# An antibody Fv against a Microbispora Wbl-type protein

The surface that the binder covers on its target, a 4Fe-4S Wbl-type domain-containing protein from Microbispora, brings together distant parts of the chain: a loop near the N-terminus and a helix near the C-terminus, along with the loops flanking that helix. Charged and aliphatic side chains lie side by side across it.

Target sequence: MAQADSGCPGLHVAPEQPEHVAIRWMRETRRSVRARVMAHTCDHCALLAYELCASGGLLFVRRTDRTDKRPEVRETERLPDARARRLWTDLLLGKAR

Starting Fv: VH: EVQLVQSGAEVKKPGSSVKVSCKASGGSFRRSYFSWVRQAPGQGLEWMGGITPISDYTNYAQKFQGRVTITADESTSTAYMELSSLRSEDTAVYYCARGEDNYLSLDYPFESWGQGTLVTVSS VL: NFMLTQPHSVSESPGKTVTISCTRSSGSIGDHSVYWYQQRPGSAPTTVIYRNKNRPSGVPDRFSGSIDSSSNSASLTISGLKTEDEADYYCQSFDGSLDEVVFGGGTKLTVL

Binder residues are marked HC or LC for the heavy or light chain, and unmarked residues belong to the target. Numbering runs sequentially along each chain and follows no antibody scheme. However plausible they seem, all structures and binding effects described here are computed predictions, not measurements.

## The N-terminal loop and the helix arginines

The starting design serves as the current lead until a mutant improves on it. HC R30T replaces a CDR-H1 arginine that hydrogen-bonds to Q17 and the backbone of P18 and rests against E19. Taken alone, this replacement may well leave the Fv binding far less tightly than the current lead, according to the prediction. No reliable pose emerges. Threonine is short and uncharged, and probably cannot reach the loop as arginine does.

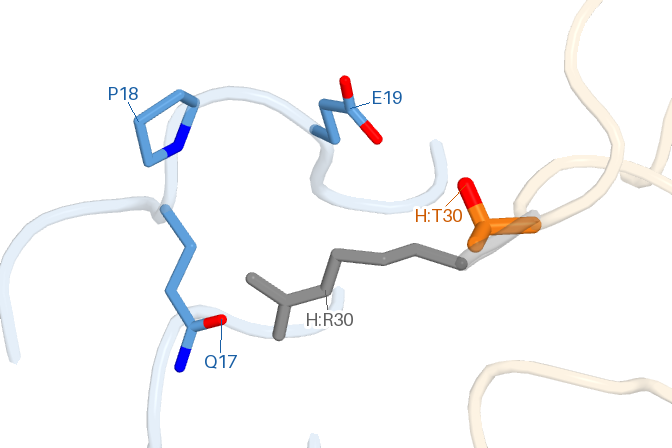
HC R30T beside target Q17, P18 and E19, with the old side chain in gray, the new one in orange and target residues in blue. Dashes in these pictures mark polar contacts in a single prediction; the discussion ignores those that don't recur across predictions.

LC D99S, in CDR-L3, exchanges an aspartate that forms a salt bridge with R83 of the helix. Given this replacement, predicted binding drops sharply, and the Fv cannot be placed with confidence. Serine can hydrogen-bond but has no charge to offer the arginine, so loss of the ion pair is the likely cause.

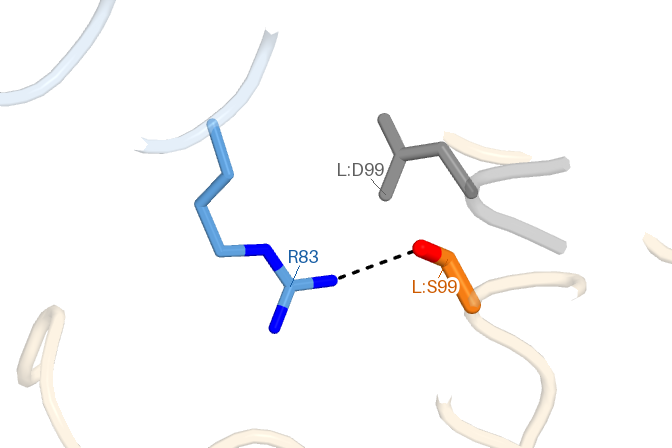
LC D99S with target R83.

HC Y57H changes a CDR-H2 tyrosine that lies against R86, a turn further along the helix. Against the target, the mutant is predicted to perform worse than the current lead. Its placement is uncertain, but a smaller, more polar ring plausibly makes a poorer surface for the long arginine side chain.

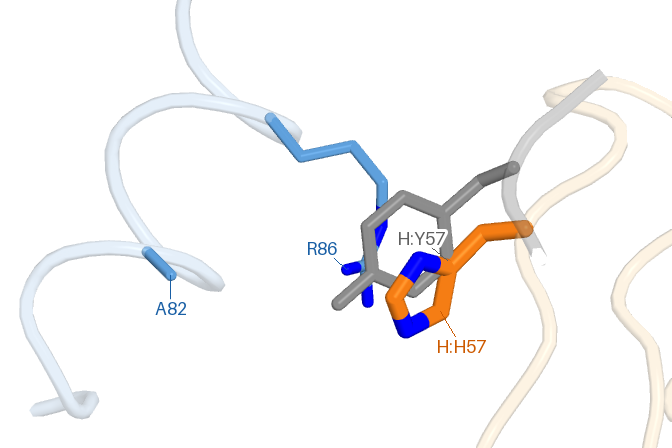
HC Y57H near target A82 and R86.

HC S55N enlarges a serine in the same loop that only grazes R86 and D90. The mutant shows much poorer computed binding and has no dependable pose. Such light contacts do not explain so large a loss, although there may be little room for an amide beside the helix.

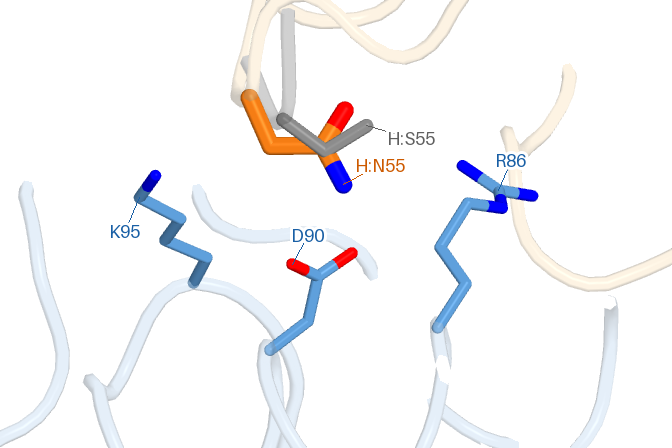
HC S55N laid onto the lead's pose, with target R86, D90 and K95.

HC Y57E puts a glutamate in place of the ring that rests on R86. On its own, this mutant is expected to bind far less tightly than the current lead, and its position on the target is unresolved. An acid might seem a natural partner for arginine, but the result suggests that a broad packing surface matters more here than opposite charge.

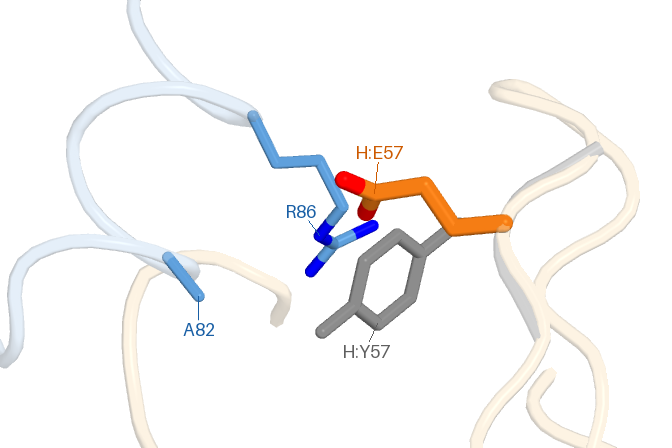
HC Y57E superimposed on the lead's pose, beside target A82 and R86.

## CDR-H3 and the margins of the helix

HC L104F replaces a CDR-H3 leucine that lies against R24 and E77. With phenylalanine there, modelled binding stays about level, and the replacement is not kept. The ring still meets R24 and touches T76 in place of E77, apparently trading one contact for another of similar worth.

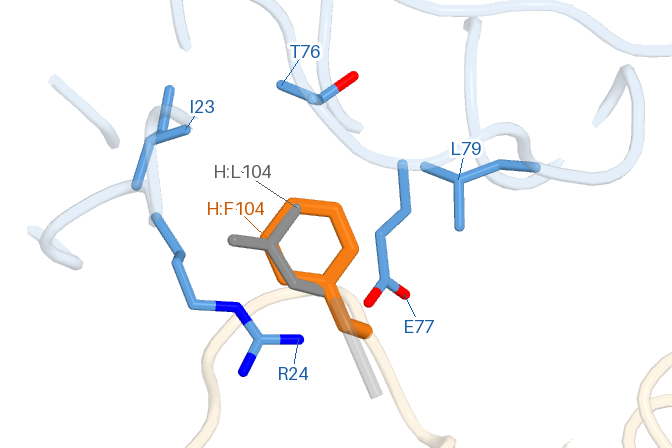
HC L104F among target I23, R24, T76, E77 and L79.

HC D101N and LC D99L together neutralize two aspartates, the former brushing V21 and the latter paired with R83. The double mutant performs far worse than the current lead in the prediction, with no trustworthy pose. Loss of the salt bridge would fit the result for LC D99S, although the effects of the two replacements cannot be separated.

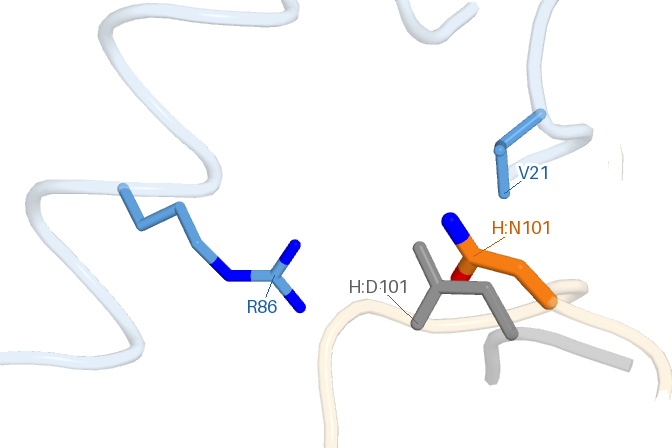
HC D101N laid onto the lead's pose, with target V21 and R86.

HC S55A removes the hydroxyl from the serine that skims R86 and D90. This mutant shows much poorer predicted binding and cannot be positioned reliably. Since both a larger polar residue and a small nonpolar one fare badly, the site seems to need small size and a hydroxyl together.

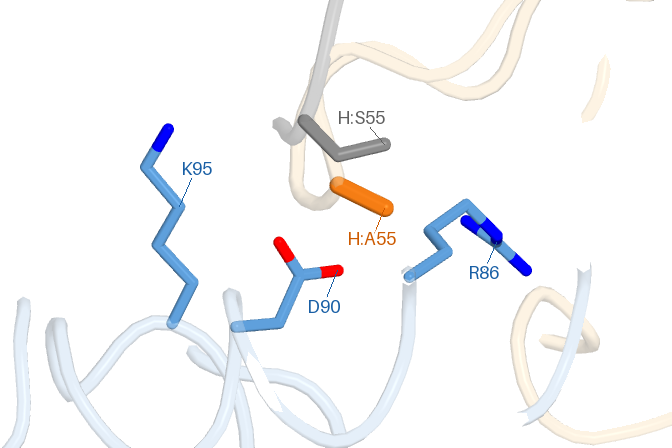
HC S55A overlaid on the lead's pose, near target R86, D90 and K95.

HC T52D introduces a charge at a CDR-H2 threonine that has no consistent contact with the target. Taken alone, it is expected to make binding weaker than in the current lead. No clear pose results, and the contacts offer no explanation; the aspartate may disturb the shape of the loop.

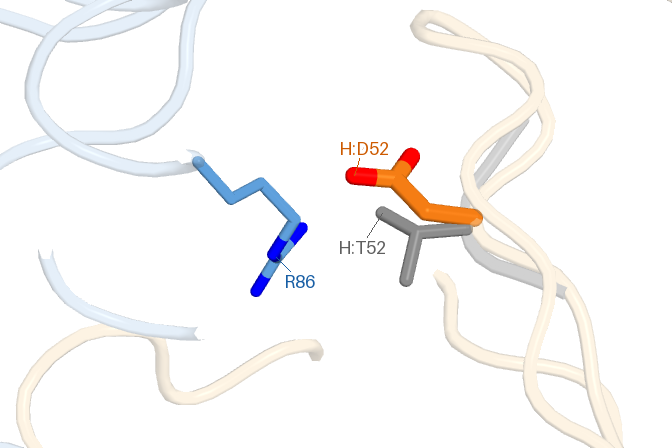
HC T52D placed on the lead's pose, with target R86.

## CDR-H2 and CDR-L3 at the start of the helix

HC Y57F removes the hydroxyl from the ring beside R86, while LC G96I adds a side chain where CDR-L3 just reaches P80. Given both replacements, predicted binding rises, and this mutant becomes the current lead. HC F57 lies across A82, R83 and R86, and LC I96 sits against P80. Both plausibly bury more nonpolar surface, including the aliphatic stems of the arginines, but neither can be credited separately.

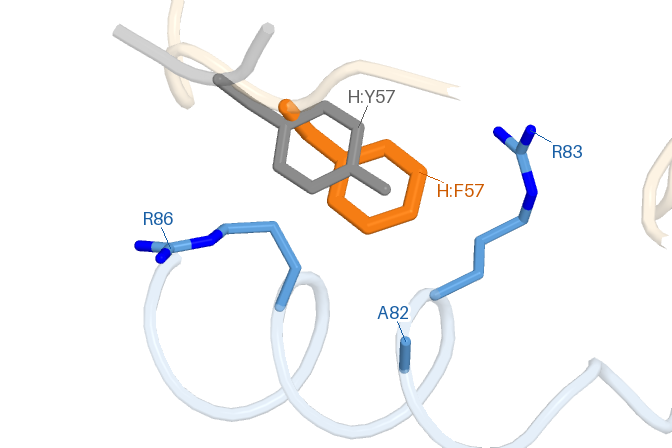
HC Y57F with target A82, R83 and R86.

On this background, LC F94Y adds a hydroxyl to a CDR-L3 ring that makes no lasting contact with the target. The mutant is computed to perform better than the current lead and takes its place. LC Y94 touches P80 and R83 only lightly. Elsewhere, HC R30 recovers its starting hydrogen bond to the P18 backbone, and HC Y103 gains contact with R86. The benefit may therefore be indirect, arising from how the Fv settles on the target.

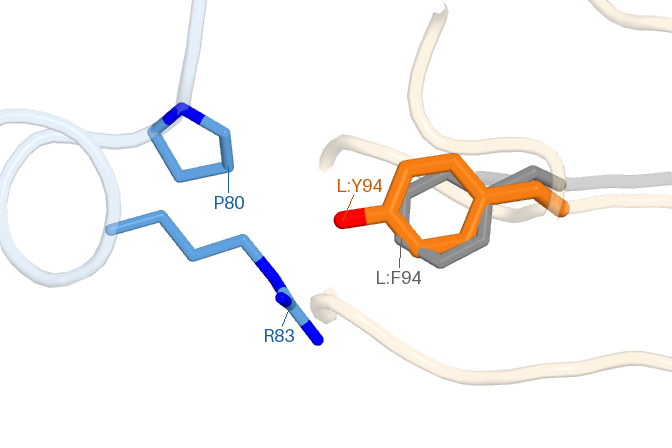
LC F94Y beside target P80 and R83.

## CDR-H3, CDR-L1 and CDR-H1

HC N102D and HC S105H alter two lightly engaged CDR-H3 residues, the asparagine grazing V21 and the serine grazing R24 and E77. The mutant shows poorer predicted binding and is set aside. HC D102 brushes V21, A22 and R24, HC H105 brushes R24 and R83, and HC R30 loses its bond to the P18 backbone. Neither new side chain appears to compensate with a firm contact, and either could be responsible.

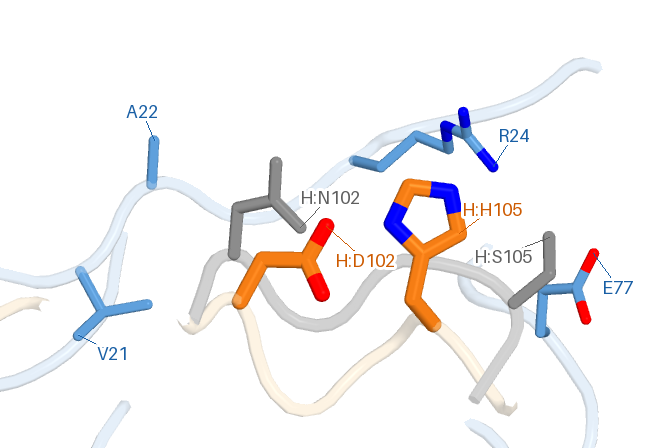
HC S105H and HC N102D with target V21, A22, R24 and E77.

LC H32Y changes a CDR-L1 histidine that has no stable partner on the target. By itself, the mutant may well bind as tightly as the current lead, judging by the prediction, and it is not adopted. The tyrosine finds no partner either. Backbone hydrogen bonds appear between HC S55 and R86 and between HC Y103 and R83, while HC I54 loses its packing against V21, with no evident net effect.

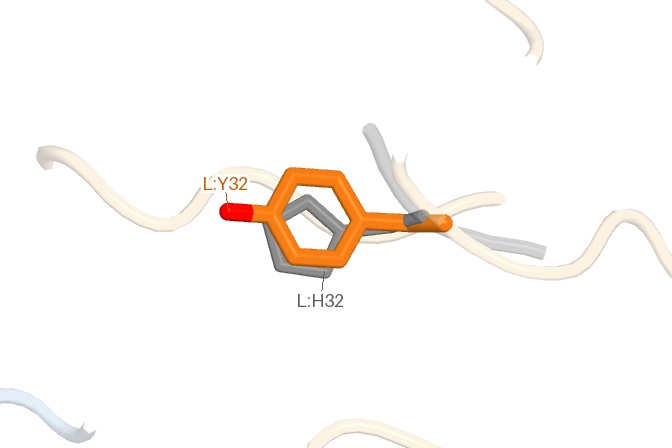
LC H32Y, with no target residue near enough to be drawn.

HC N102Q lengthens the amide side chain that skims V21. Computed binding stays roughly level, so the asparagine is retained. The glutamine lightly touches A22 and R24. HC S55 and HC L104 gain backbone hydrogen bonds with R86 and R83, respectively, and HC L104 also meets R86. However, HC R30 loses its bond to P18, and HC R31 its packing against E19 and H20. Gains on the helix seem to cancel losses on the loop.

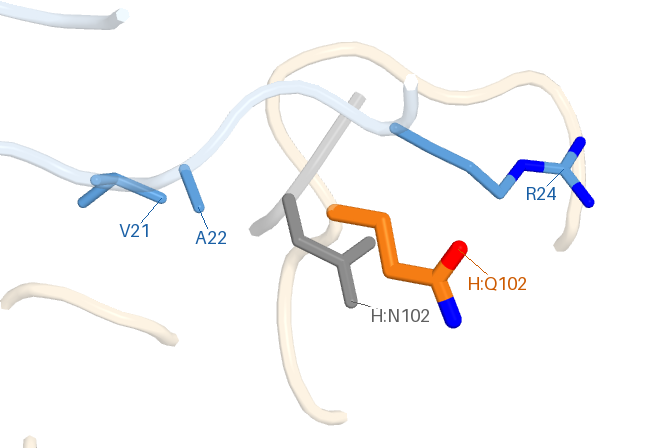
HC N102Q near target V21, A22 and R24.

HC R30Y substitutes an aromatic ring for the arginine that bonds to Q17 and the P18 backbone and lies along E19. Against the target, the mutant is predicted to perform worse than the current lead. The tyrosine makes only glancing contact with Q17, E19 and K95. Together with the threonine result, this suggests that the loop favors a long, flexible, positively charged hydrogen-bond donor.

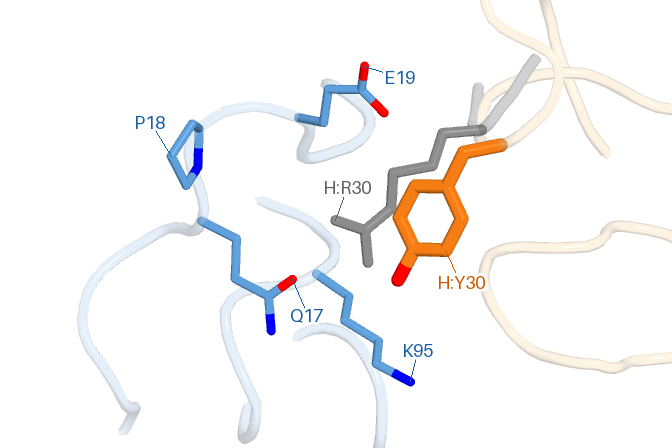
HC R30Y with target Q17, P18, E19 and K95.

## The heavy-chain loops along the helix

HC D101G removes the side chain of a CDR-H3 aspartate in slight contact with V21 and R86. The mutant shows better predicted binding and becomes the current lead. The glycine has no persistent contact of its own, but the pose shifts. HC R30 exchanges its bonds to Q17 and P18 for a salt bridge with E19 and a hydrogen bond to that residue's backbone. HC S55 gains a backbone hydrogen bond with R86, while HC R31 no longer rests on E19. Glycine may let CDR-H3 adopt a shape that seats the Fv better, although removal of the charge could also contribute.

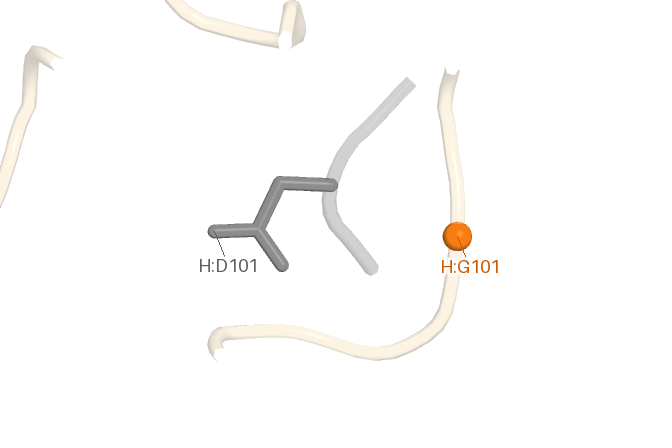
HC D101G, with the previous binder laid onto the new pose and no target residue close enough to be drawn.

HC L104R replaces a leucine that, in the shifted pose, lies against R86 and L87 and makes a backbone hydrogen bond with R83. Taken alone, this mutant is expected to bind far less tightly than the current lead. It adopts a different pose, in which HC R104 makes a backbone hydrogen bond with K95. Phenylalanine is tolerated here, albeit in the starting design, so the likelier problem is a positive charge brought close to R83, R86 and the nonpolar L87.

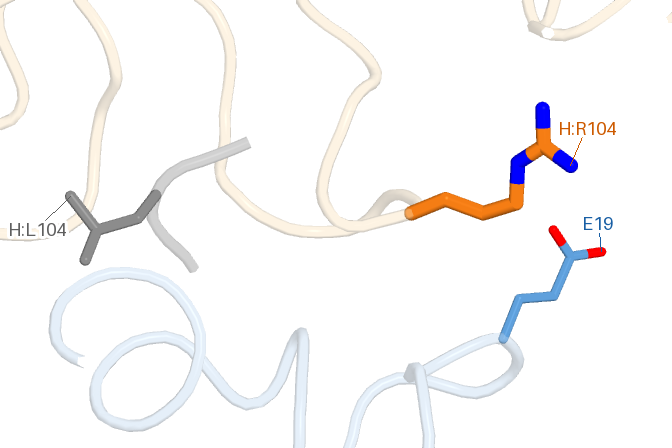
HC L104R with target E19, the previous binder laid onto the new pose.

HC S55Q and HC F57E change CDR-H2 at two points. The serine has a backbone hydrogen bond with R86 and also bonds to D90, while the phenylalanine covers A82, R83 and R86. Given both replacements, predicted binding drops steeply, and the current lead stands. No reliable pose is found. The loss cannot be apportioned, but it agrees with the single mutants that put an amide at HC 55 or an acid at HC 57.

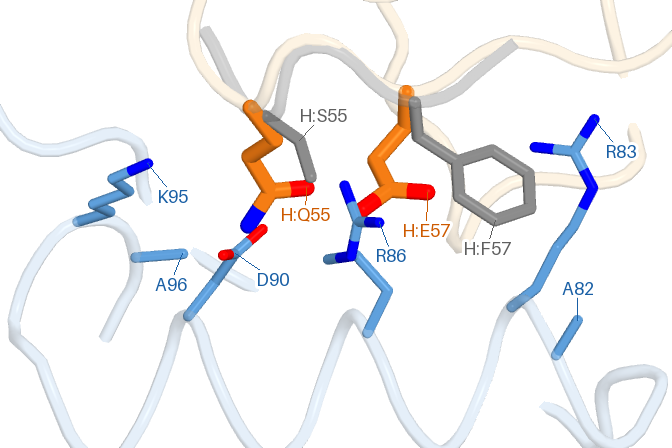
HC F57E and HC S55Q laid onto the lead's pose, with target A82, R83, R86, D90, K95 and A96.

## The interface as a whole

The best design overall carries HC Y57F, HC D101G, LC F94Y and LC G96I, and is predicted to bind far better than the starting Fv. Its interface is modelled with confidence.

Final Fv: VH: EVQLVQSGAEVKKPGSSVKVSCKASGGSFRRSYFSWVRQAPGQGLEWMGGITPISDFTNYAQKFQGRVTITADESTSTAYMELSSLRSEDTAVYYCARGEGNYLSLDYPFESWGQGTLVTVSS VL: NFMLTQPHSVSESPGKTVTISCTRSSGSIGDHSVYWYQQRPGSAPTTVIYRNKNRPSGVPDRFSGSIDSSSNSASLTISGLKTEDEADYYCQSYDISLDEVVFGGGTKLTVL

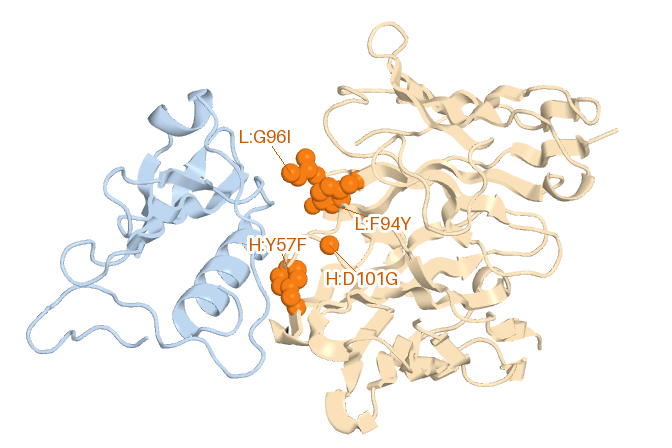
The whole final complex, with the target in pale blue, the binder in pale orange and side chains that differ from the start as orange spheres.

The predictions favor a binder that covers the helix with nonpolar side chains and meets its charges at specific points. R83 pairs with the aspartate at LC 99, hydrogen-bonds to HC N59 and contacts HC L106. A tyrosine or phenylalanine ring at HC 57 suits R86, as does leucine at HC 104, which also reaches L87. D90 bonds to the small serine at HC 55 and to HC Y103, which lies among V21, L87 and A96. The roles of HC N59, HC Y103 and HC L106 rest on modelled contacts alone, since no mutant tests them.

Around the helix, the favored arrangement has arginine at HC 30 for the loop bearing E19, aliphatic side chains at HC 54 for V21 and at LC 96 for L58 and P80, and neutral polar residues at HC 102 and HC 105 for E77. Tyrosine at LC 94 and glycine at HC 101 improve predicted binding despite little direct contact. The predictions argue against neutralizing LC D99, replacing HC R30 or HC S55, placing an acid at HC 52, putting histidine or glutamate at HC 57, and bringing a positive charge to HC 104.